# Antibody Fv variants against a Kyanoviridae DUF1825 protein

The target is a DUF1825 domain-containing protein from Kyanoviridae: MSFLDSEYVRASLVDIHELQEDIYKDVMRFPHMTDTEKYEHISKLEELLEKQKIMYTRVALSDDPEAIQIKENIVDAAKMLGVPGEVDPGTLFDSMYQTITRLKGMLEETLDD

The starting Fv, numbered sequentially along each chain, is: VH: EVQLVESGGGLVQPGGSLRLSCAASGLYLFLYSMRWVRQAPGKGLEWVSLIGLRDDTLYADSVKGRFIISRHNSKNILYLQMNSLRAEDTAVYFCARGYLGGILDVWGQGTAVTVSA VL: DIQLTQSPSFLSASVGDRVTITCRASQGVYILLAWYQQKPGRAPKLLIYAASTLQSGVPSRFSGSGSGTVFTLTISSLQPEDFATYYCQQNYIEPHTFGQGTKLEIK

This is the structural model for those sequences.
Amino acid sequence: MSFLDSEYVRASLVDIHELQEDIYKDVMRFPHMTDTEKYEHISKLEELLEKQKIMYTRVALSDDPEAIQIKENIVDAAKMLGVPGEVDPGTLFDSMYQTITRLKGMLEETLDD
Amino acid sequence: EVQLVESGGGLVQPGGSLRLSCAASGLYLFLYSMRWVRQAPGKGLEWVSLIGLRDDTLYADSVKGRFIISRHNSKNILYLQMNSLRAEDTAVYFCARGYLGGILDVWGQGTAVTVSA
Amino acid sequence: DIQLTQSPSFLSASVGDRVTITCRASQGVYILLAWYQQKPGRAPKLLIYAASTLQSGVPSRFSGSGSGTVFTLTISSLQPEDFATYYCQQNYIEPHTFGQGTKLEIK
């Protein structure tokens, strides 16, 4: 039975890929965004990480091509954030969440101004 | 192994039609934007068409109204229907997977199209 | 459409040389630029994306830099297998246009 036989899995993968496309297009534009736009961009990245974590849990350590692509997308997201030490997916997710939380905190401070 | 394999090229007279196919293995087309890129003999790469994740399409001005990109997700095949062919459409046609905002990280080998009388 | 102009269009160099190819965009594309290598009779191969990120399996002698409108591809020590035509592509605004190419020949 293929991993892609589930309609839920297919829809979730499309959502992940669309978010990745949106986030990737805006990565270099981030310094040119307003603080509100930056916050919305980072909120999309947080949403992506949540969806990736849930999907990774479902995939386990599968050798299926879909699973390999999901693992590659997680690594690419970490590269966009400049996160070091991508050896363990659990550690990688924690590092990415920490980075996002710090950035959101900085932006919330300026937005309250 | 991730592969894209094009087929359907050949010799055709001006005004004729061809349908190119791009069969995918090791990847699922519905997860990616897919592109056709062509290369005329001795020339550079020219963008032709794309189909996005929601089946939205875009065409180069030179082929708009004559070419139709489509895909069959369950067969995992991308198509390019080429109508009203002109001599300037002579090229090798590549299909390619768009990754992370249209980076073309997987390419087929290409299929040659020659349009001449 | 965004026009990409590569310089030089043709380059001849010896094995072991450091080679630099430049791509100039008609408007800013941030870091959304990719580099491809194409050998005669073959499909293009992705080398670099996001201006400076090396694609998996690409030798470390290849590097990219730049942002905005000017980008460079550098080969730090030219090898015989690097004889090819190199293309830049912007990934900012559809259509994702290509440069005209730089043909690299080994002396």

All structures and binding outcomes here are computed predictions, not measurements.

## CDR-H3 and CDR-H2

For the heavy-chain Leu100Gly variant, predicted binding is about the same as for the starting design. The swap removes a hydrophobic side chain from CDR-H3, but neither version docks reliably, so the tie says little about the leucine's role. The starting sequence remains the working design.

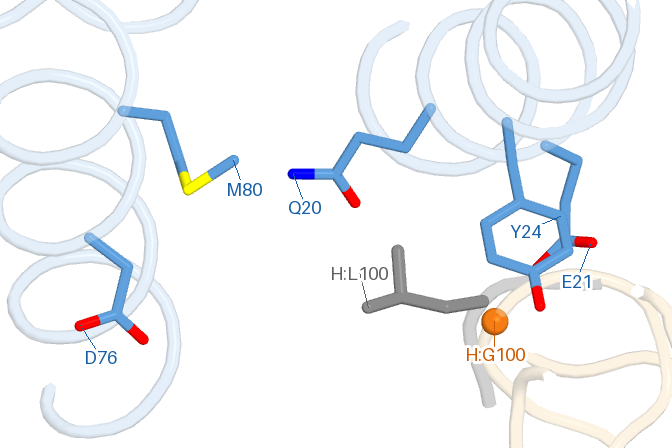
Heavy-chain Leu100Gly, with the old side chain in gray, the new residue in orange and target Gln20, Glu21, Tyr24, Asp76 and Met80 in blue. These views use one predicted model apiece and draw its polar contacts as dashes; the description keeps to bonds found in a majority of the models.

The heavy-chain Tyr99Ser variant should, by prediction, bind less tightly than the working design. Serine keeps a hydroxyl in CDR-H3 but gives up the ring and most of its reach. With both poses uncertain, no particular contact can be blamed.

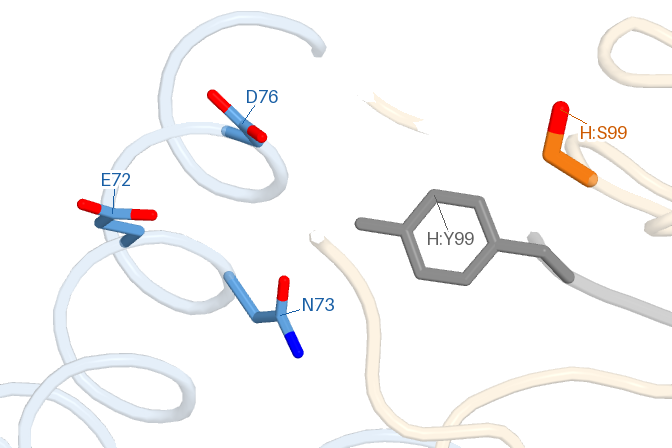
Heavy-chain Tyr99Ser with target Glu72, Asn73 and Asp76.

Heavy-chain Arg54Ala is likely a setback for modelled binding. It replaces a long, positively charged CDR-H2 side chain with a methyl group. The charge may matter, although neither model is settled enough to identify a partner for it.

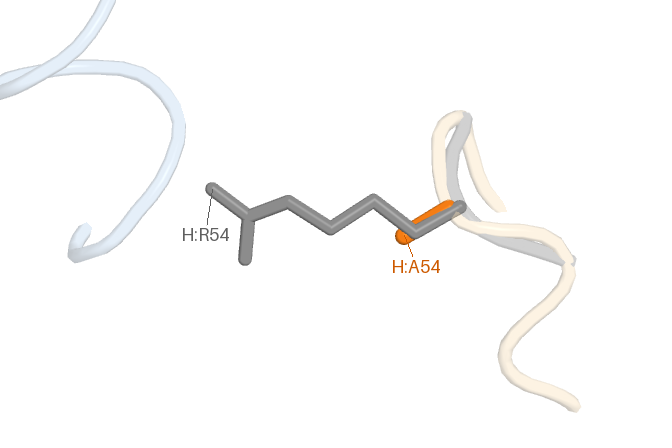
Heavy-chain Arg54Ala, with the earlier binder overlaid on the new pose and no target residue near enough to draw.

Taken alone, the heavy-chain Gly101Phe variant may well bind less tightly than the working design, the prediction suggests. Glycine permits backbone shapes that other residues resist, so phenylalanine could distort or crowd CDR-H3. There is no dependable pose in which to check this.

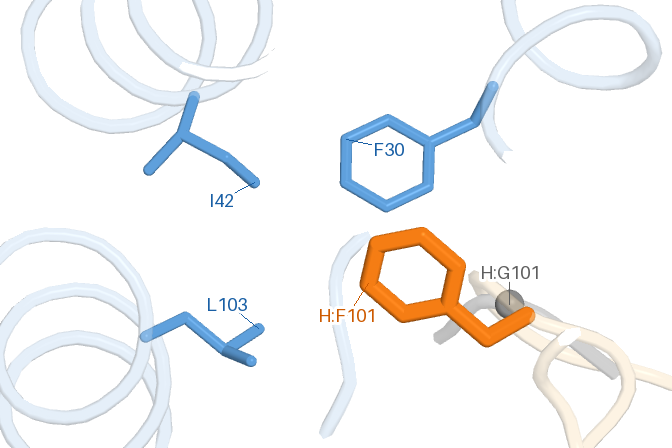
Heavy-chain Gly101Phe, with the earlier binder overlaid on the new pose, beside target Phe30, Ile42 and Leu103.

## CDR-L1 and CDR-H1

There is reason to expect that light-chain Tyr30Arg weakens binding. An aromatic face in CDR-L1 gives way to a flexible, charged side chain. Placement on the target is uncertain before and after, so contacts cannot explain the decline.

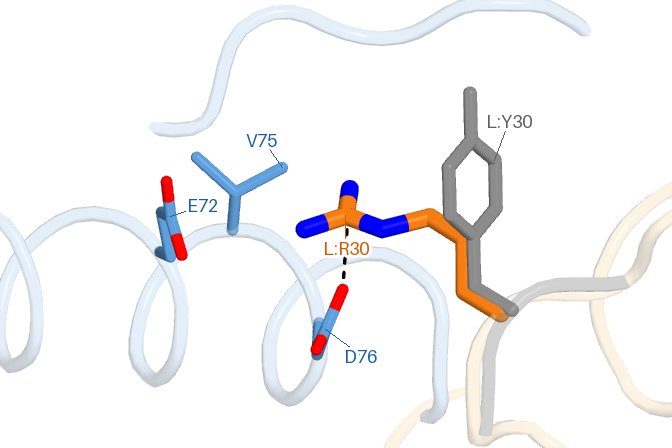
Light-chain Tyr30Arg, with the earlier binder overlaid on the new pose, beside target Glu72, Val75 and Asp76.

For heavy-chain Tyr32Asn, the computed call is worse. Asparagine can still form hydrogen bonds from CDR-H1, but offers less reach and packing surface. That is only a possible cause, since neither complex is placed with confidence.

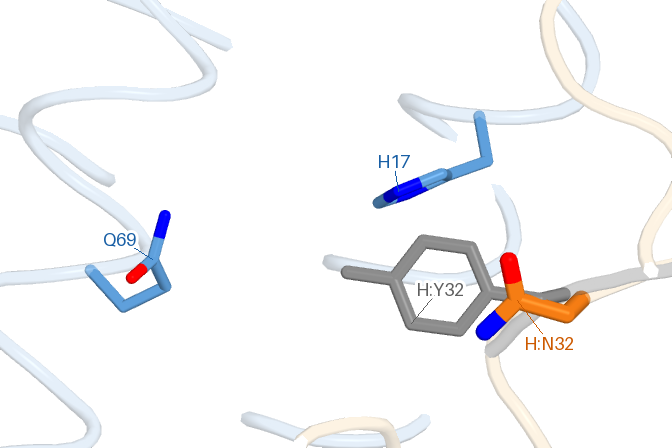
Heavy-chain Tyr32Asn with target His17 and Gln69.

For the heavy-chain Tyr28Asn variant, the predicted interface is weaker. This swap also trades a CDR-H1 ring for a small amide, again without trustworthy contacts to compare. The working design is still the starting sequence.

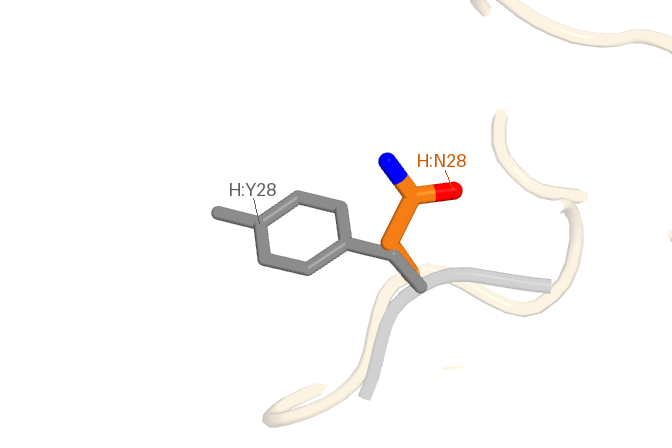
Heavy-chain Tyr28Asn, with the earlier binder overlaid on the new pose and no target residue within drawing range.

The heavy-chain Tyr28His variant is expected to bind far more tightly than the working design. Where the tyrosine version has no settled placement, the Fv now adopts a defined pose, with the histidine resting against target Leu4. Given the asparagine result, a compact ring may suit this site, supplying a flat packing face with less bulk than tyrosine. The swap is carried forward.

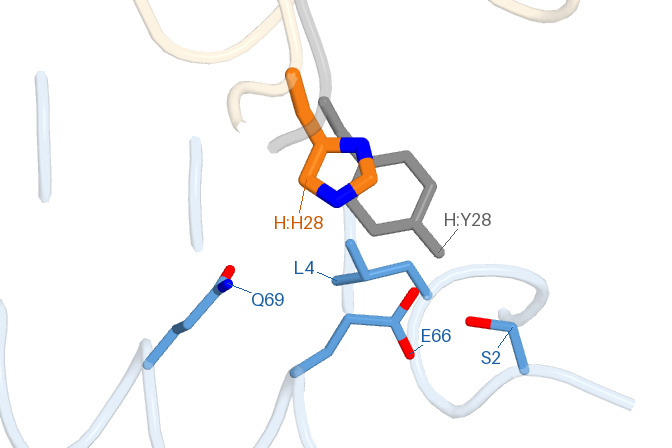
Heavy-chain Tyr28His with target Ser2, Leu4, Glu66 and Gln69.

## Heavy-chain loops along the target helices

Heavy-chain Tyr99Phe is likely a large setback for predicted binding. Both rings lie against target Met80, and the losses appear elsewhere. The backbone of heavy-chain Leu31 loses its hydrogen bond to target His17, heavy-chain Tyr32 stops packing against that histidine, and heavy-chain Leu53 parts from target Glu21. Since only a hydroxyl is removed, a polar tip at this position may help seat the heavy chain. Tyrosine stays in the working design.

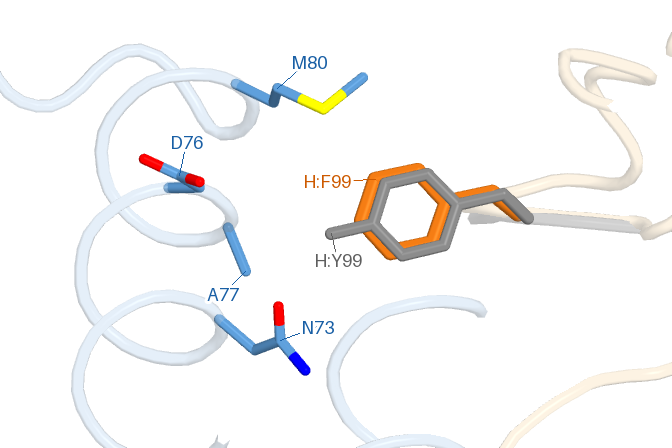
Heavy-chain Tyr99Phe with target Asn73, Asp76, Ala77 and Met80.

On its own, heavy-chain Arg54Leu may well leave binding far weaker, according to the model. In the working design, the arginine leans on target Val14 and forms salt bridges with target Asp15 and Glu18. Leucine could supply hydrophobic contact but cannot pair with either carboxylate, and the variant no longer docks reliably. Together with the alanine trial, this points to the importance of the positive charge.

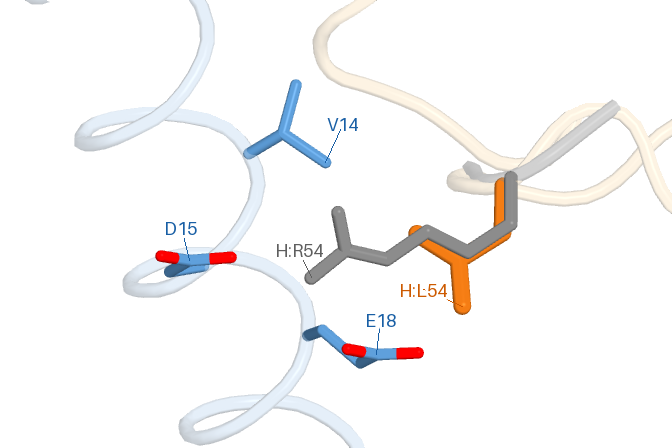
Heavy-chain Arg54Leu, with the variant overlaid on the earlier pose, beside target Val14, Asp15 and Glu18.

There are grounds to expect that heavy-chain Tyr32Arg makes binding much weaker. The tyrosine sits against target His17, whereas the arginine variant has no dependable pose. Both a short amide and a long cation fare worse here, which suggests that the aromatic ring matters more than length or polarity alone.

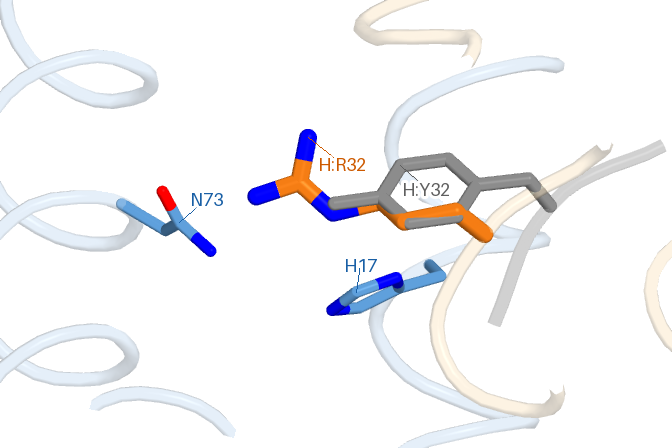
Heavy-chain Tyr32Arg with target His17 and Asn73.

## The light-chain edge and CDR-H3

For light-chain Ile31Leu, the computed call is better. This CDR-L1 residue contacts target Met28 both before and after, so the gain involves no new partner. Moving the branch point one carbon away from the backbone may let the side chain fit the flexible methionine more comfortably, though the contacts do not establish this. The swap joins heavy-chain Tyr28His in the working design.

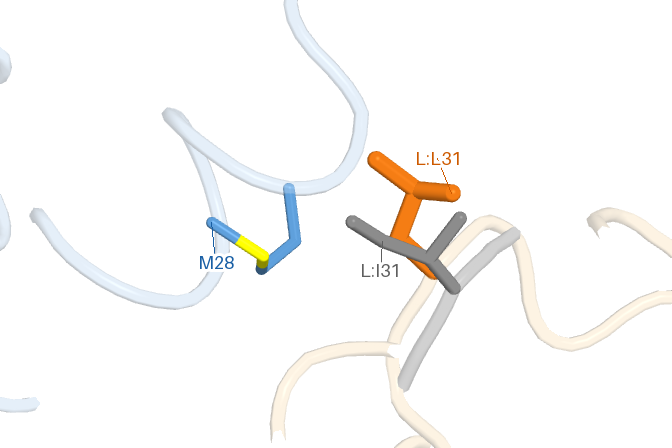
Light-chain Ile31Leu with target Met28.

For the heavy-chain Gly101Pro variant, the modelled interface binds far worse. Glycine only grazes target Glu21, while proline presses against target Tyr24. Heavy-chain Phe30 gains contact with target Leu4 and loses it with target Val14. Heavy-chain Tyr32 and Tyr99 gain hydrogen bonds to target Asn73, the latter to its backbone. Meanwhile, heavy-chain Tyr32 leaves target His17, and heavy-chain Leu53 leaves target Glu21. Proline's rigid backbone plausibly shifts the loops at a cost the new contacts cannot repay, and the swap is dropped.

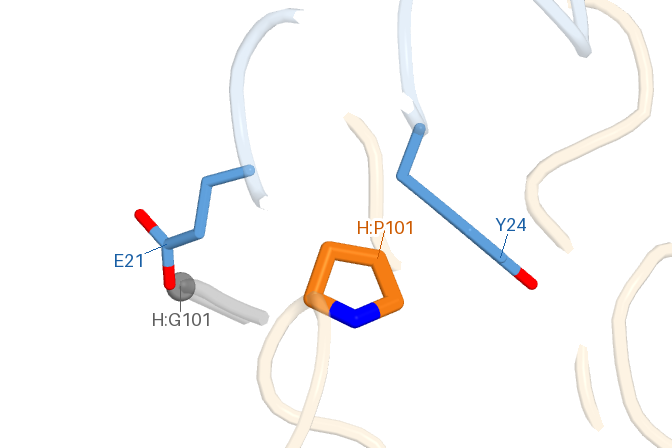
Heavy-chain Gly101Pro with target Glu21 and Tyr24.

The heavy-chain Tyr99Lys variant should, by prediction, bind more tightly than the working design. The tyrosine now merely brushes target Asp76, Ala77 and Met80, whereas lysine packs against the methionine. The backbone of heavy-chain His28 also gains a hydrogen bond to target Gln69. Heavy-chain Leu31 gives up target Leu13 and His17, including its backbone hydrogen bond, and settles against target Gln69 and Ile70.

Lysine and tyrosine both offer a long hydrocarbon body with a polar end, while serine lacks the length and phenylalanine the polar end. That combination may be what the position favors, with lysine's flexibility perhaps letting CDR-H1 resettle. The swap is carried forward.

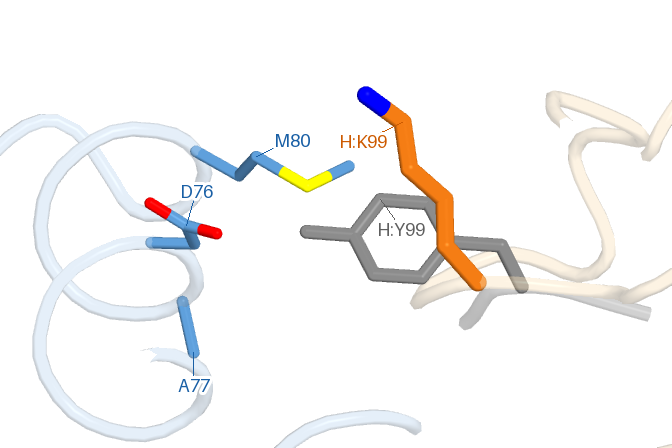
Heavy-chain Tyr99Lys with target Asp76, Ala77 and Met80.

## The target surface from Val14 to Lys25

Heavy-chain Gly101Glu is likely a major setback for computed binding. In the current working design, the glycine backbone hydrogen-bonds to target Glu21. Glutamate instead packs against target Glu21 and Tyr24, bringing two negative charges close together. Heavy-chain Leu31 returns from target Gln69 and Ile70 to target Leu13 and His17, heavy-chain Tyr32 loses its packing with target Gln69, and heavy-chain Leu53 picks up target Glu18. Repulsion probably contributes, but uncharged phenylalanine and proline also fare worse, so the broader need may be for glycine's small size and flexibility.

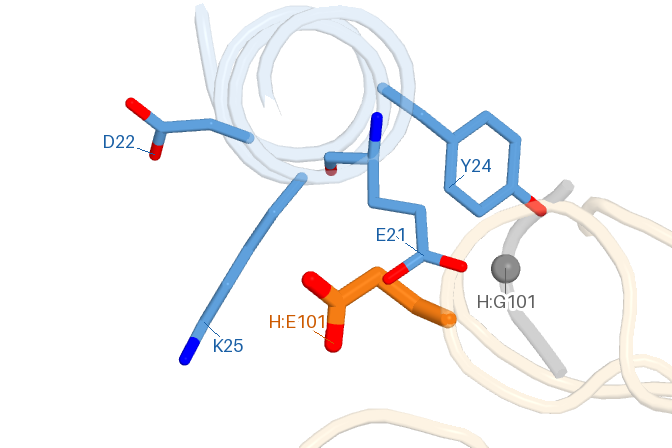
Heavy-chain Gly101Glu with target Glu21, Asp22, Tyr24 and Lys25.

Taken alone, the heavy-chain Arg54Asn variant is predicted to bind less tightly than the working design. Arginine's salt bridges to target Asp15 and Glu18 and its packing against target Val14 dwindle to glancing contacts with the valine and the glutamate. A short, neutral amide apparently cannot replace arginine's reach and charge, in keeping with the alanine and leucine trials. Arginine is retained.

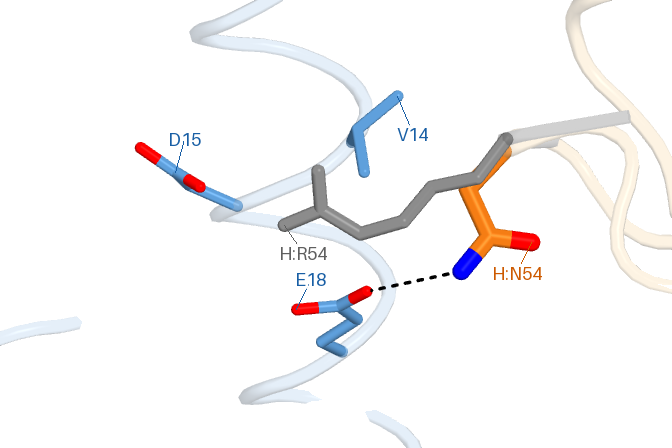
Heavy-chain Arg54Asn with target Val14, Asp15 and Glu18.

## The whole interface

The best design combines heavy-chain Tyr28His and Tyr99Lys with light-chain Ile31Leu. Its interface is modelled with confidence, and it is predicted to bind far better than the starting Fv.

Its sequence is: VH: EVQLVESGGGLVQPGGSLRLSCAASGLHLFLYSMRWVRQAPGKGLEWVSLIGLRDDTLYADSVKGRFIISRHNSKNILYLQMNSLRAEDTAVYFCARGKLGGILDVWGQGTAVTVSA VL: DIQLTQSPSFLSASVGDRVTITCRASQGVYLLLAWYQQKPGRAPKLLIYAASTLQSGVPSRFSGSGSGTVFTLTISSLQPEDFATYYCQQNYIEPHTFGQGTKLEIK

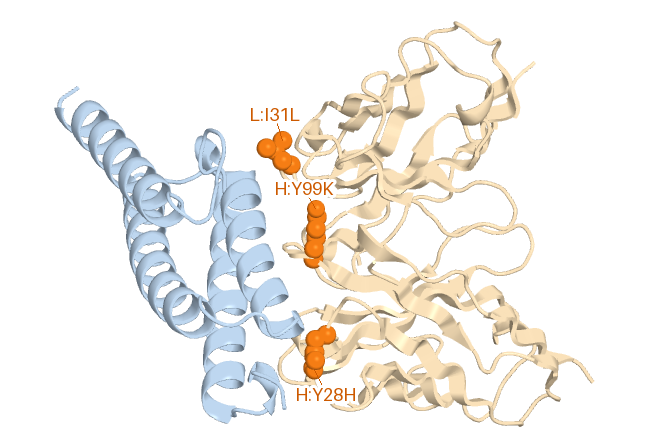
The whole final complex, with the target in pale blue, the binder in pale orange and the side chains that differ from the start as orange spheres.

The predictions favor a binder whose heavy chain carries most of the contact with the target helices. In CDR-H1, they prefer the compact ring of heavy-chain His28 against target Leu4 and Glu66, and the aromatic heavy-chain Tyr32, which packs and hydrogen-bonds with target Gln69 and Asn73. In CDR-H2, they favor the long cation of heavy-chain Arg54 beside target Asp15 and Glu18.

In CDR-H3, the preference is for a long, polar-tipped side chain at heavy-chain position 99, with lysine the best of those tried against target Met80, and for heavy-chain Gly101, whose backbone meets target Glu21. Between them, heavy-chain Leu100 nestles among target residues including Tyr24, Ala77, Met80 and Leu81. Its importance remains unsettled, because its only swap precedes any reliable pose.

The light chain adds mainly hydrophobic contact. Light-chain Leu31, preferred over isoleucine, joins light-chain Leu32 and Ala50 around target Met28, while light-chain Tyr30, preferred over arginine, lies against target Arg29 and His32.

On the heavy chain, the predictions argue against removing the ring at position 28 or 32, neutralizing position 54, placing a short or wholly nonpolar side chain at position 99, and introducing bulk, rigidity or negative charge at position 101.